The target was an Lrp/AsnC family transcriptional regulator from Desulfovibrionaceae.

Target sequence: MAIIGIILHTLKDKTDEVRAKVEATDDMQVYGLHEEKYLVVVGEMPSETLEKRLEKWEKTDGVLAVYTTYVNVEDEQD

Starting antibody Fv, numbered sequentially along each chain: VH: EVKLEESGGGLVQPGGSMKLSCVASGFKEEPPLVNWVRQSPEKGLEWVAEILSVLGLRVTYYAESVKGRFTISSDKSKRSVYLQMNNLRAEDTGIYFCSLDKYDDEYWGQGTLVTVSS VL: QAVVTQESALTTSPGETVTLTCRSSTGAVTEKHDPNWVQEKPDHLFTGLIGGTSHRNPGVPARFSGSLIGDKAALTITGAQTDDEAIYFCALRYGQIIVFGGGTKLTVL

A model of the two together, with the target as the first chain:
């Protein structure tokens, strides 16, 4: 399992809808919202599933772009 | 009174390296989105690289024409964004601008000239 | 491999309304492309005008407006002024990739 940082660049009038979809996803958690359009999400998932998950978010209504980076798993150990 | 100031441009031979700097002042918080854009007579405006920094996450993206040769980075304490350019080619010649987006207000610097010529 | 296309040149007169367009080779331009408009004046002076299709940047005169018209993004100048003579670029986002159009040279006579 890896801890993944995700930034969802949203349309401002769709941010609440996108946030609700993230909060309905068991392995993802909203960390914060910046400038009313950058939704910062932390996910915990196998690295091999990441590409498929990102494609789903890229196709989500209200999402302009999806940005990801690995959070150092060793730094995130308990 | 937001100000962006690019620096580090100059003349360089093909295959050489150069590092550009963009210093941002007049911001209370770090701007989340910063881009390098270049302008040349042959290609007009061309997006080069992007760094997105939000709540501790930092991600970078590059135009295909520069991927593997250029690296965008930032130093939050210096309010600076950098563009490291390696293996420069004649077609990289142009005026390089940083632009940044803060609460949907887009700011541009004055540009720094990069000339790649023998 | 998206290509963004703009009129290469347009001429208008003071007081007239002029519309510049921005077309995508991939199909209709939508809000998902995050259309942005930037003005260039002499000695490479760039000013952001419009972001997010229609959001006017602070300090930009109200005569500048952005919209989607048909399959294109549009910049409309209502009541053009002589100091609006400039080159106008649009930029479209395709995920993490940004592509600029070739720019429209607007002459105000």
């Amino acid at each position: 399992m890896a801890i993944i940082g995700i930034i969802l660049h949203t349309l401002k009038d769709k941010t609440d809808e996108v946030r609700a979809k993230v909060e309905a996803t068991d392995d993802m958690q909203v960390y914060g919202l910046h400038e009313e359009k950058y939704l910062v999400v932390v996910g915990e998932m196998p690295s091999e599933t990441l590409e498929k998950r990102l494609e789903k978010w890229e196709k989500t209504d209200g999402v302009l772009a999806v940005y990801t980076t690995y959070v150092n798993v060793e730094d995130e150990q308990d | 009174e937001v100000k962006l100031e690019e620096s580090g441009g100059g003349l360089v031979q093909p295959g050489g390296s150069m590092k550009l700097s963009c210093v941002a002042s007049g911001f209370k918080e770090e701007p989340p989105l910063v881009n390098w854009v270049r302008q040349s007579p042959e290609k007009g405006l061309e997006w080069v690289a992007e760094i997105l920094s939000v709540l501790g996450l930092r991600v970078t993206y590059y135009a295909e024409s520069v991927k593997g040769r250029f690296t965008i980075s930032s130093d939050k304490s210096k309010r600076s964004v950098y563009l490291q350019m390696n293996n420069l080619r004649a077609e990289d010649t142009g005026i390089y601008f940083c632009s940044l987006d803060k609460y949907d207000d887009e700011y541009w610097g004055q540009g720094t000239l990069v000339t790649v010529s023998s | 491999q998206a290509v963004v296309t703009q009129e290469s040149a347009l001429t208008t007169s003071p007081g007239e309304t002029v519309t510049l367009t921005c077309r995508s080779s991939t199909g209709a331009v939508t809000e998902k492309h995050d259309p942005n408009w930037v003005q260039e004046k002499p000695d490479h002076l760039f000013t952001g005008l419009i972001g997010g299709t229609s959001h006017r940047n602070p300090g930009v005169p109200a005569r500048f407006s952005g919209s989607l018209i048909g399959d294109k993004a549009a910049l409309t100048i209502t009541g053009a002024q002589t100091d609006d003579e400039a080159i106008y670029f649009c930029a479209l986002r395709y995920g993490q990739i940004i592509v600029f159009g070739g720019g429209t040279k607007l002459t105000v006579l």

All structures and outcomes here were computed rather than measured, so real binding may differ.

## Round 1

Light K32N left computed binding about level, and the starting design stayed the reference. The lysine had hydrogen-bonded to the backbone of target E58 and V63 and rested against L64. Asparagine bonded to the backbone of target T60, G62 and V63 but left L64, apparently an even trade.

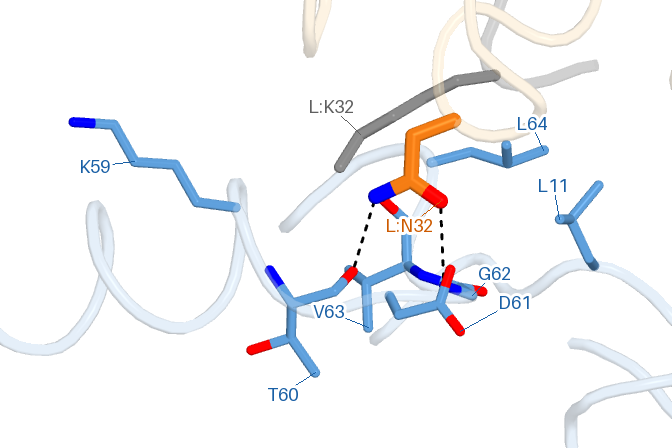
Light K32N near target L11 and K59 to L64, with the old side chain gray, the new one orange and the target blue. Throughout, dashed lines are the polar contacts of just the one model drawn; the text follows the consensus of the predictions, so the two can differ.

## Round 2

With heavy V59N and heavy K102N, the design was predicted to bind more weakly. The valine had lain against target Y67 and T69, and the lysine had formed a salt bridge with target E35. The variant could not be placed reliably on the target, so its contacts were unknown, and neither substitution could be blamed alone.

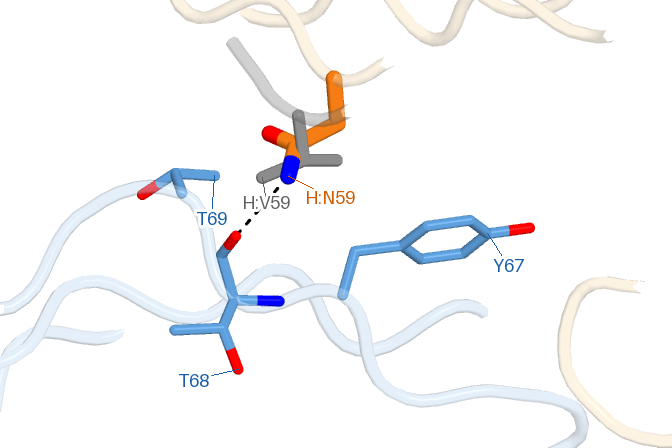
Heavy V59N beside target Y67, T68 and T69.

## Round 3

Heavy E106D made no appreciable difference to the prediction. Neither acidic side chain kept a steady hold on the target from this CDR-H3 position, which probably explained why shortening it mattered little.

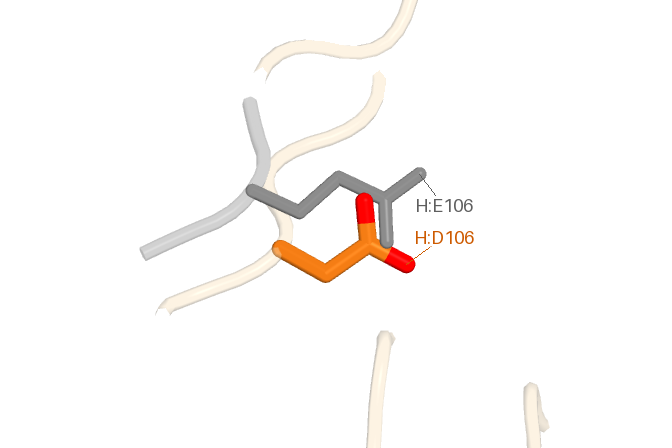
Heavy E106D, with no target residue near enough to draw.

## Round 4

Heavy V54F together with light K32F came out about even with the reference in the prediction. Heavy F54 kept the valine's contacts with target I7, H34 and Y38 but lost V40. Light F32 exchanged the lysine's hydrogen bonds for packing against target L11, G62, V63 and L64. A gain at one site could have masked a loss at the other.

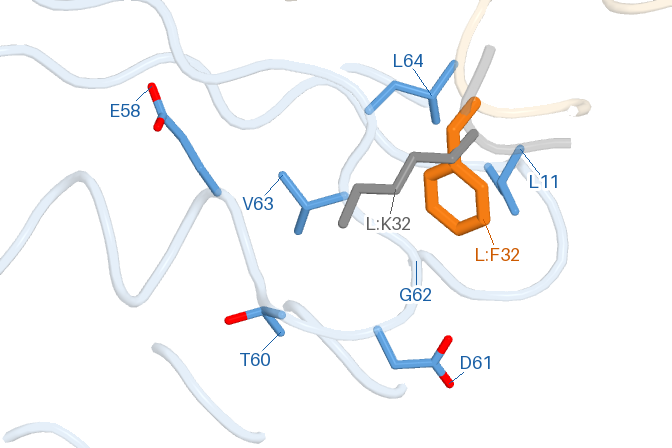
Light K32F among target L11, E58 and T60 to L64.

## Round 5

Computed binding went down with heavy V59I. Isoleucine touched target Y67 and T69 as valine had, but its CDR-H2 neighbours changed partners: heavy V54 and L57 both lost target V40, and heavy L57 traded target G5 for T69. The extra bulk may have unsettled the loop's fit against the target's strands.

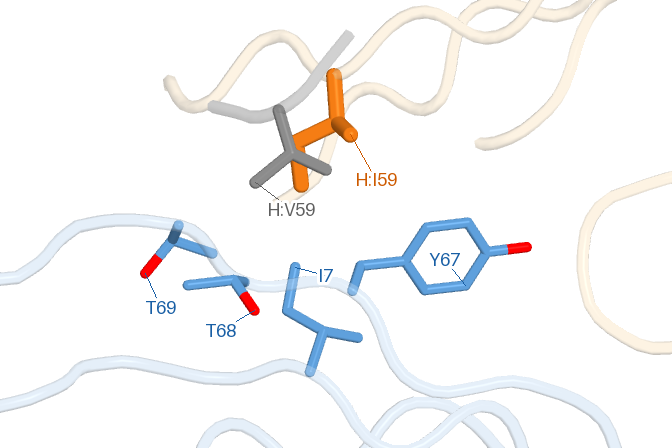
Heavy V59I with target I7, Y67, T68 and T69.

## Round 6

The heavy L57Y variant was predicted to bind about as tightly as the reference. Leucine had covered target G5, I7 and V40, whereas tyrosine kept V40 and reached T69 and Y70. The larger ring seemed to relocate the packing without improving it.

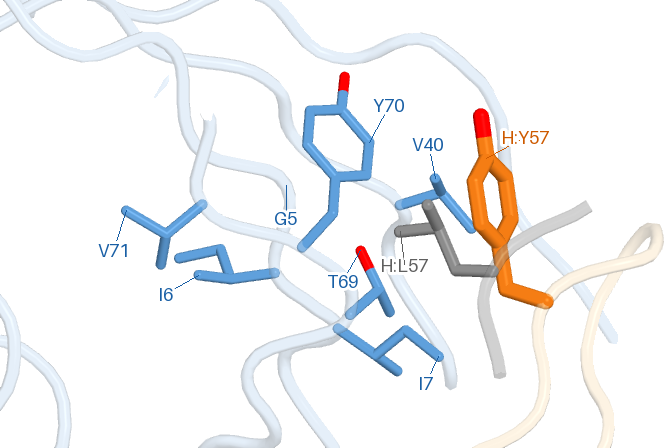
Heavy L57Y near target G5, I7, V40, T69 and Y70.

## Round 7

Heavy L33F came out behind in the prediction. The CDR-H1 leucine had only grazed target Y38, and the variant gave no trustworthy model of the complex. The ring may have been too bulky for this site, but there were no contacts to confirm that.

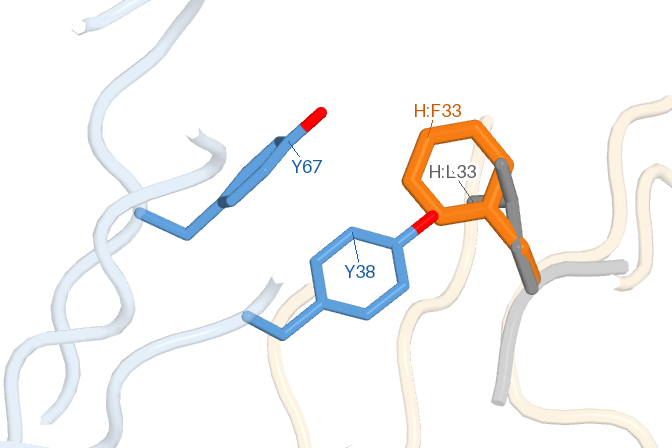
Heavy L33F alongside target Y38 and Y67.

## Round 8

With light K32L, computed binding went up, and this design became the reference. Leucine gave up the lysine's hydrogen bonds to the backbone of target E58 and V63 and settled against target L11, G62 and L64. A medium-sized aliphatic side chain plausibly suited this leucine-lined patch better than lysine or asparagine. Phenylalanine had reached the same patch without a net gain, though alongside another substitution.

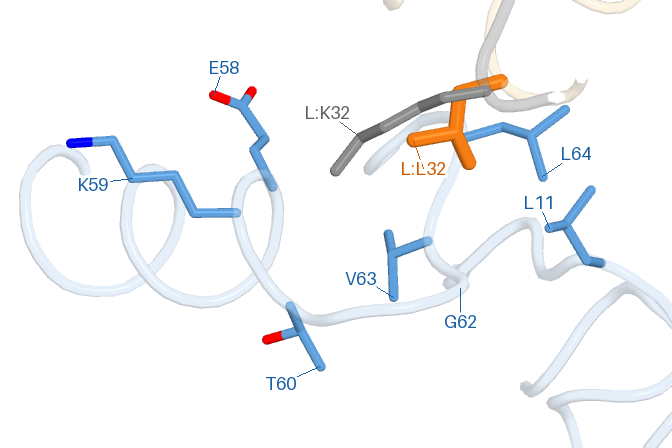
Light K32L near target L11, E58, G62, V63 and L64.

## Round 9

Adding heavy Y103N and light I98L gave a design predicted to bind more tightly, and both were carried into the reference. Heavy N103 kept the backbone hydrogen bond to target E35 without the tyrosine's packing, while heavy P32 regained a contact with that glutamate lost in round 8. Light position 98 had no lasting target contact before or after. The contacts did not clearly explain the gain or show which substitution supplied it.

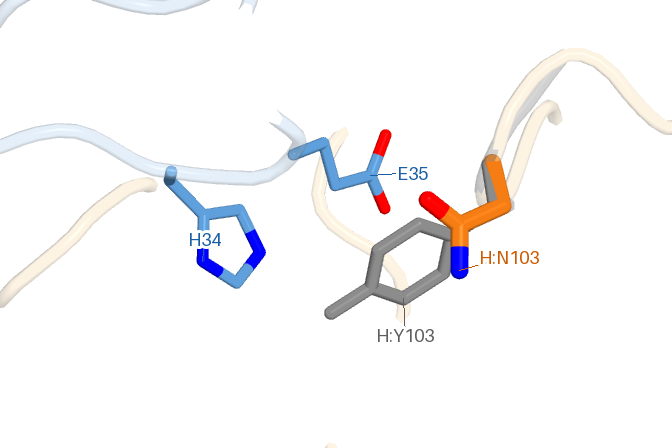
Heavy Y103N next to target H34 and E35.

## Round 10

Computed binding held roughly steady with heavy G56L, and the reference was unchanged. Although its CDR-H2 neighbours lay on the target, neither glycine nor leucine engaged it consistently, so the added hydrophobic surface apparently found no partner.

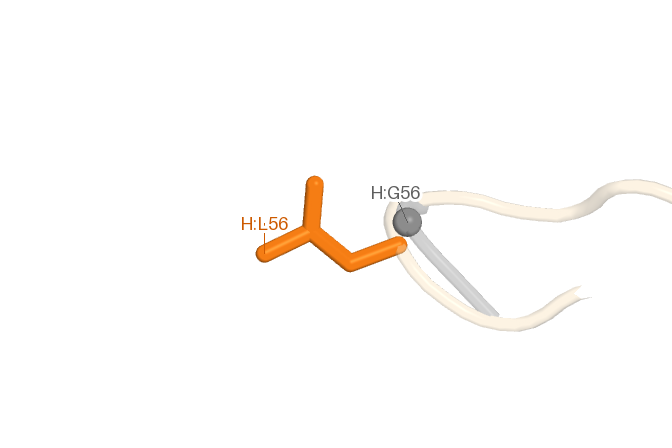
Heavy G56L, with no target residue within drawing distance.

## Round 11

Heavy P32S combined with light L32P came out far behind in the prediction. The heavy-chain proline had nestled against target H34, E35 and Y38, whereas serine hydrogen-bonded to H34 and E35. In the light chain, proline kept target L64 but lost L11 and G62. Thinner packing at both sites probably outweighed the new hydrogen bonds and a regained salt bridge between heavy K102 and target E35, though each substitution's share was unknown.

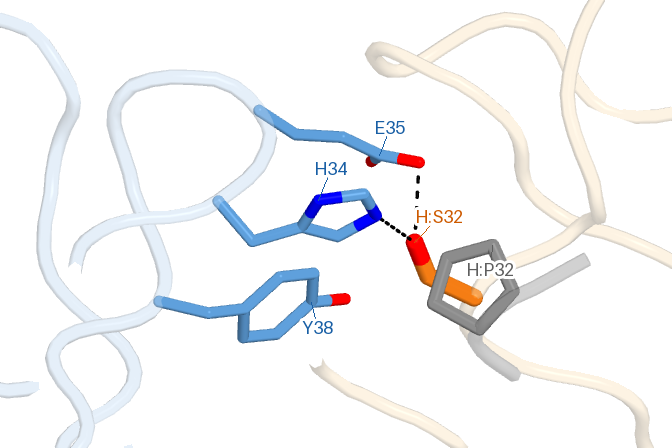
Heavy P32S with target H34, E35 and Y38.

## Round 12

Heavy V59P roughly tied with the reference in the prediction and was not kept. Proline held on to target Y67 and exchanged T69 for I7. Set beside the isoleucine result, this suggested that the position tolerated compact nonpolar residues better than a longer one.

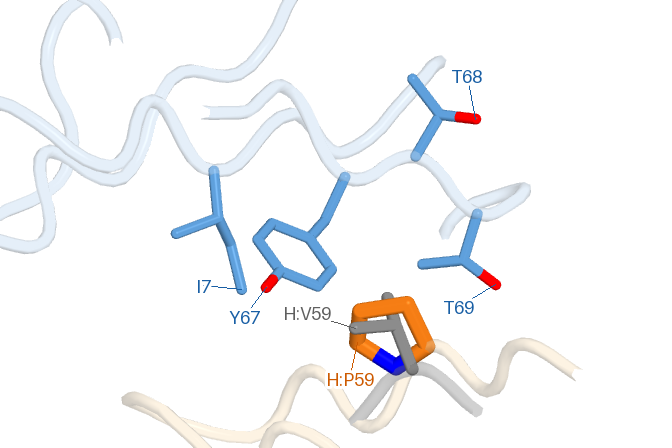
Heavy V59P near target I7, Y67, T68 and T69.

## Round 13

On its own, heavy P32N sent computed binding down. Asparagine touched and hydrogen-bonded to target H34 but lacked the proline's contacts with target E35 and Y38. As with serine, polar bonding seemed a poor replacement for the ring's packing, and perhaps for the rigidity it gave CDR-H1.

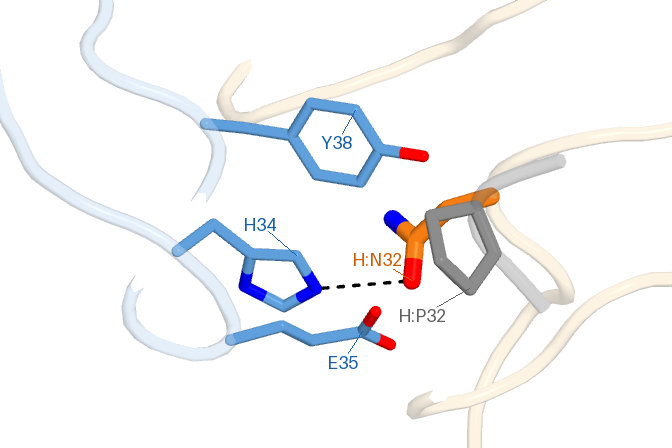
Heavy P32N beside target H34, E35 and Y38.

## Round 14

The design carrying heavy K102D and heavy D104E was predicted to bind more weakly. Heavy K102 had only brushed target E35 in this reference, but aspartate put a like charge beside it. Heavy D104 had formed salt bridges with target K12 and K37, and the longer glutamate kept only K12. Repulsion, the lost bridge or both could have been responsible, despite a new hydrogen bond from heavy N103 to target K12.

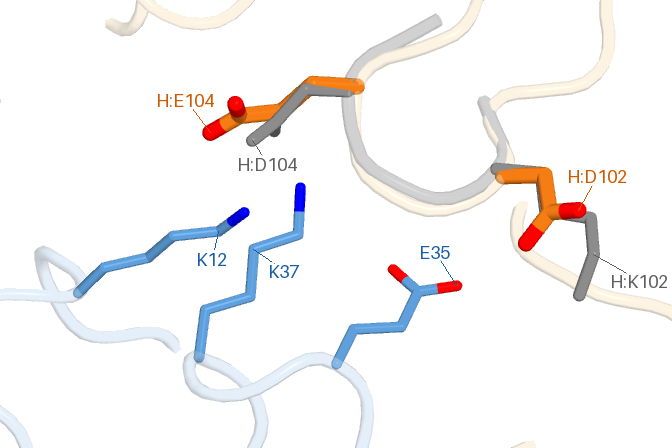
Heavy K102D and D104E with target K12, E35 and K37.

## Round 15

Heavy L52V came out ahead in the prediction and became the reference. Leucine had touched target I7, Y38 and Y67, and valine retained only Y67, so the benefit was probably indirect. Heavy L33 gained packing on target Y38, heavy L55 met target H34, and heavy K102 recovered its salt bridge with target E35. Heavy D101 lost both an unfavorable approach to target E35 and a salt bridge with target K37. The smaller side chain may have let the surrounding loops seat better.

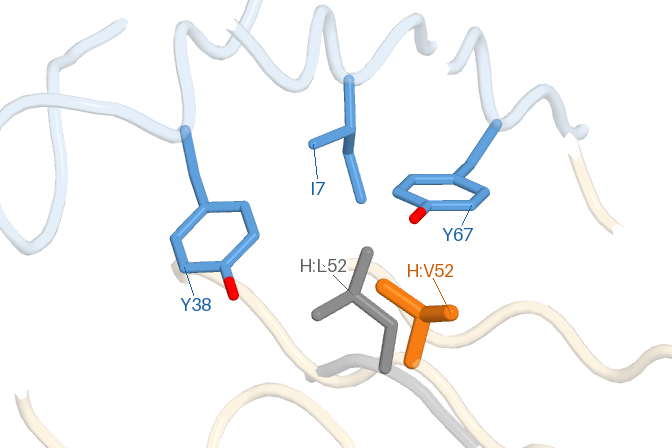
Heavy L52V among target I7, Y38 and Y67.

## The best design

The round 15 design was the best overall and was predicted to bind far more tightly than the start. It carried heavy L52V and Y103N with light K32L and I98L.

Final sequence: VH: EVKLEESGGGLVQPGGSMKLSCVASGFKEEPPLVNWVRQSPEKGLEWVAEIVSVLGLRVTYYAESVKGRFTISSDKSKRSVYLQMNNLRAEDTGIYFCSLDKNDDEYWGQGTLVTVSS VL: QAVVTQESALTTSPGETVTLTCRSSTGAVTELHDPNWVQEKPDHLFTGLIGGTSHRNPGVPARFSGSLIGDKAALTITGAQTDDEAIYFCALRYGQILVFGGGTKLTVL

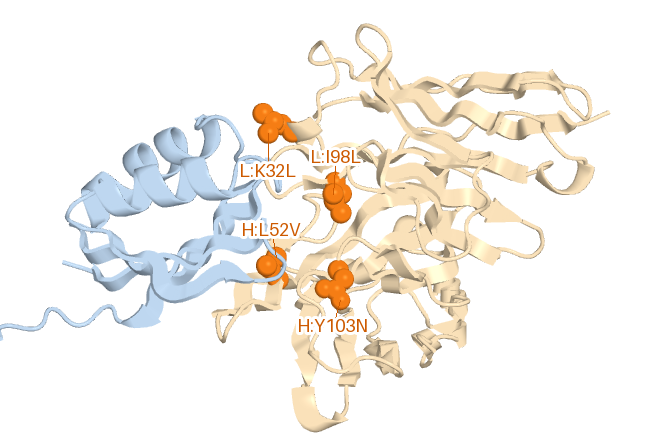
The whole final complex, with the target pale blue, the binder pale orange and the side chains that differ from the start as orange spheres.

## What the target wanted from a binder

The predictions favored modestly sized nonpolar side chains against the target's strands. Heavy V54, L55 and L57 covered the surface around target I7, H34 and V40. Heavy V52 and V59 lay on target Y67, joined by heavy Y61 and light R93 and Q96. Valine did better than leucine at heavy 52 and better than isoleucine at heavy 59, where proline was also tolerated. Among the residues tried, proline was preferred at heavy 32, against target E35 and Y38, and leucine at light 32, against target L11 and L64.

In CDR-H3, the predictions favored complementary charges, with heavy K102 facing target E35 and heavy D104 bridging target K12 and K37, though these positions were changed only in pairs of substitutions. Heavy 103 supplied a backbone hydrogen bond to target E35 and needed no aromatic ring.

The predictions argued against polar replacements for heavy P32 and extra bulk at heavy 33 or 59. Less certainly, they disfavored proline at light 32 and an acid near target E35. Isolated substitutions at heavy 56 and 106, which made no steady target contact, brought no computed gain.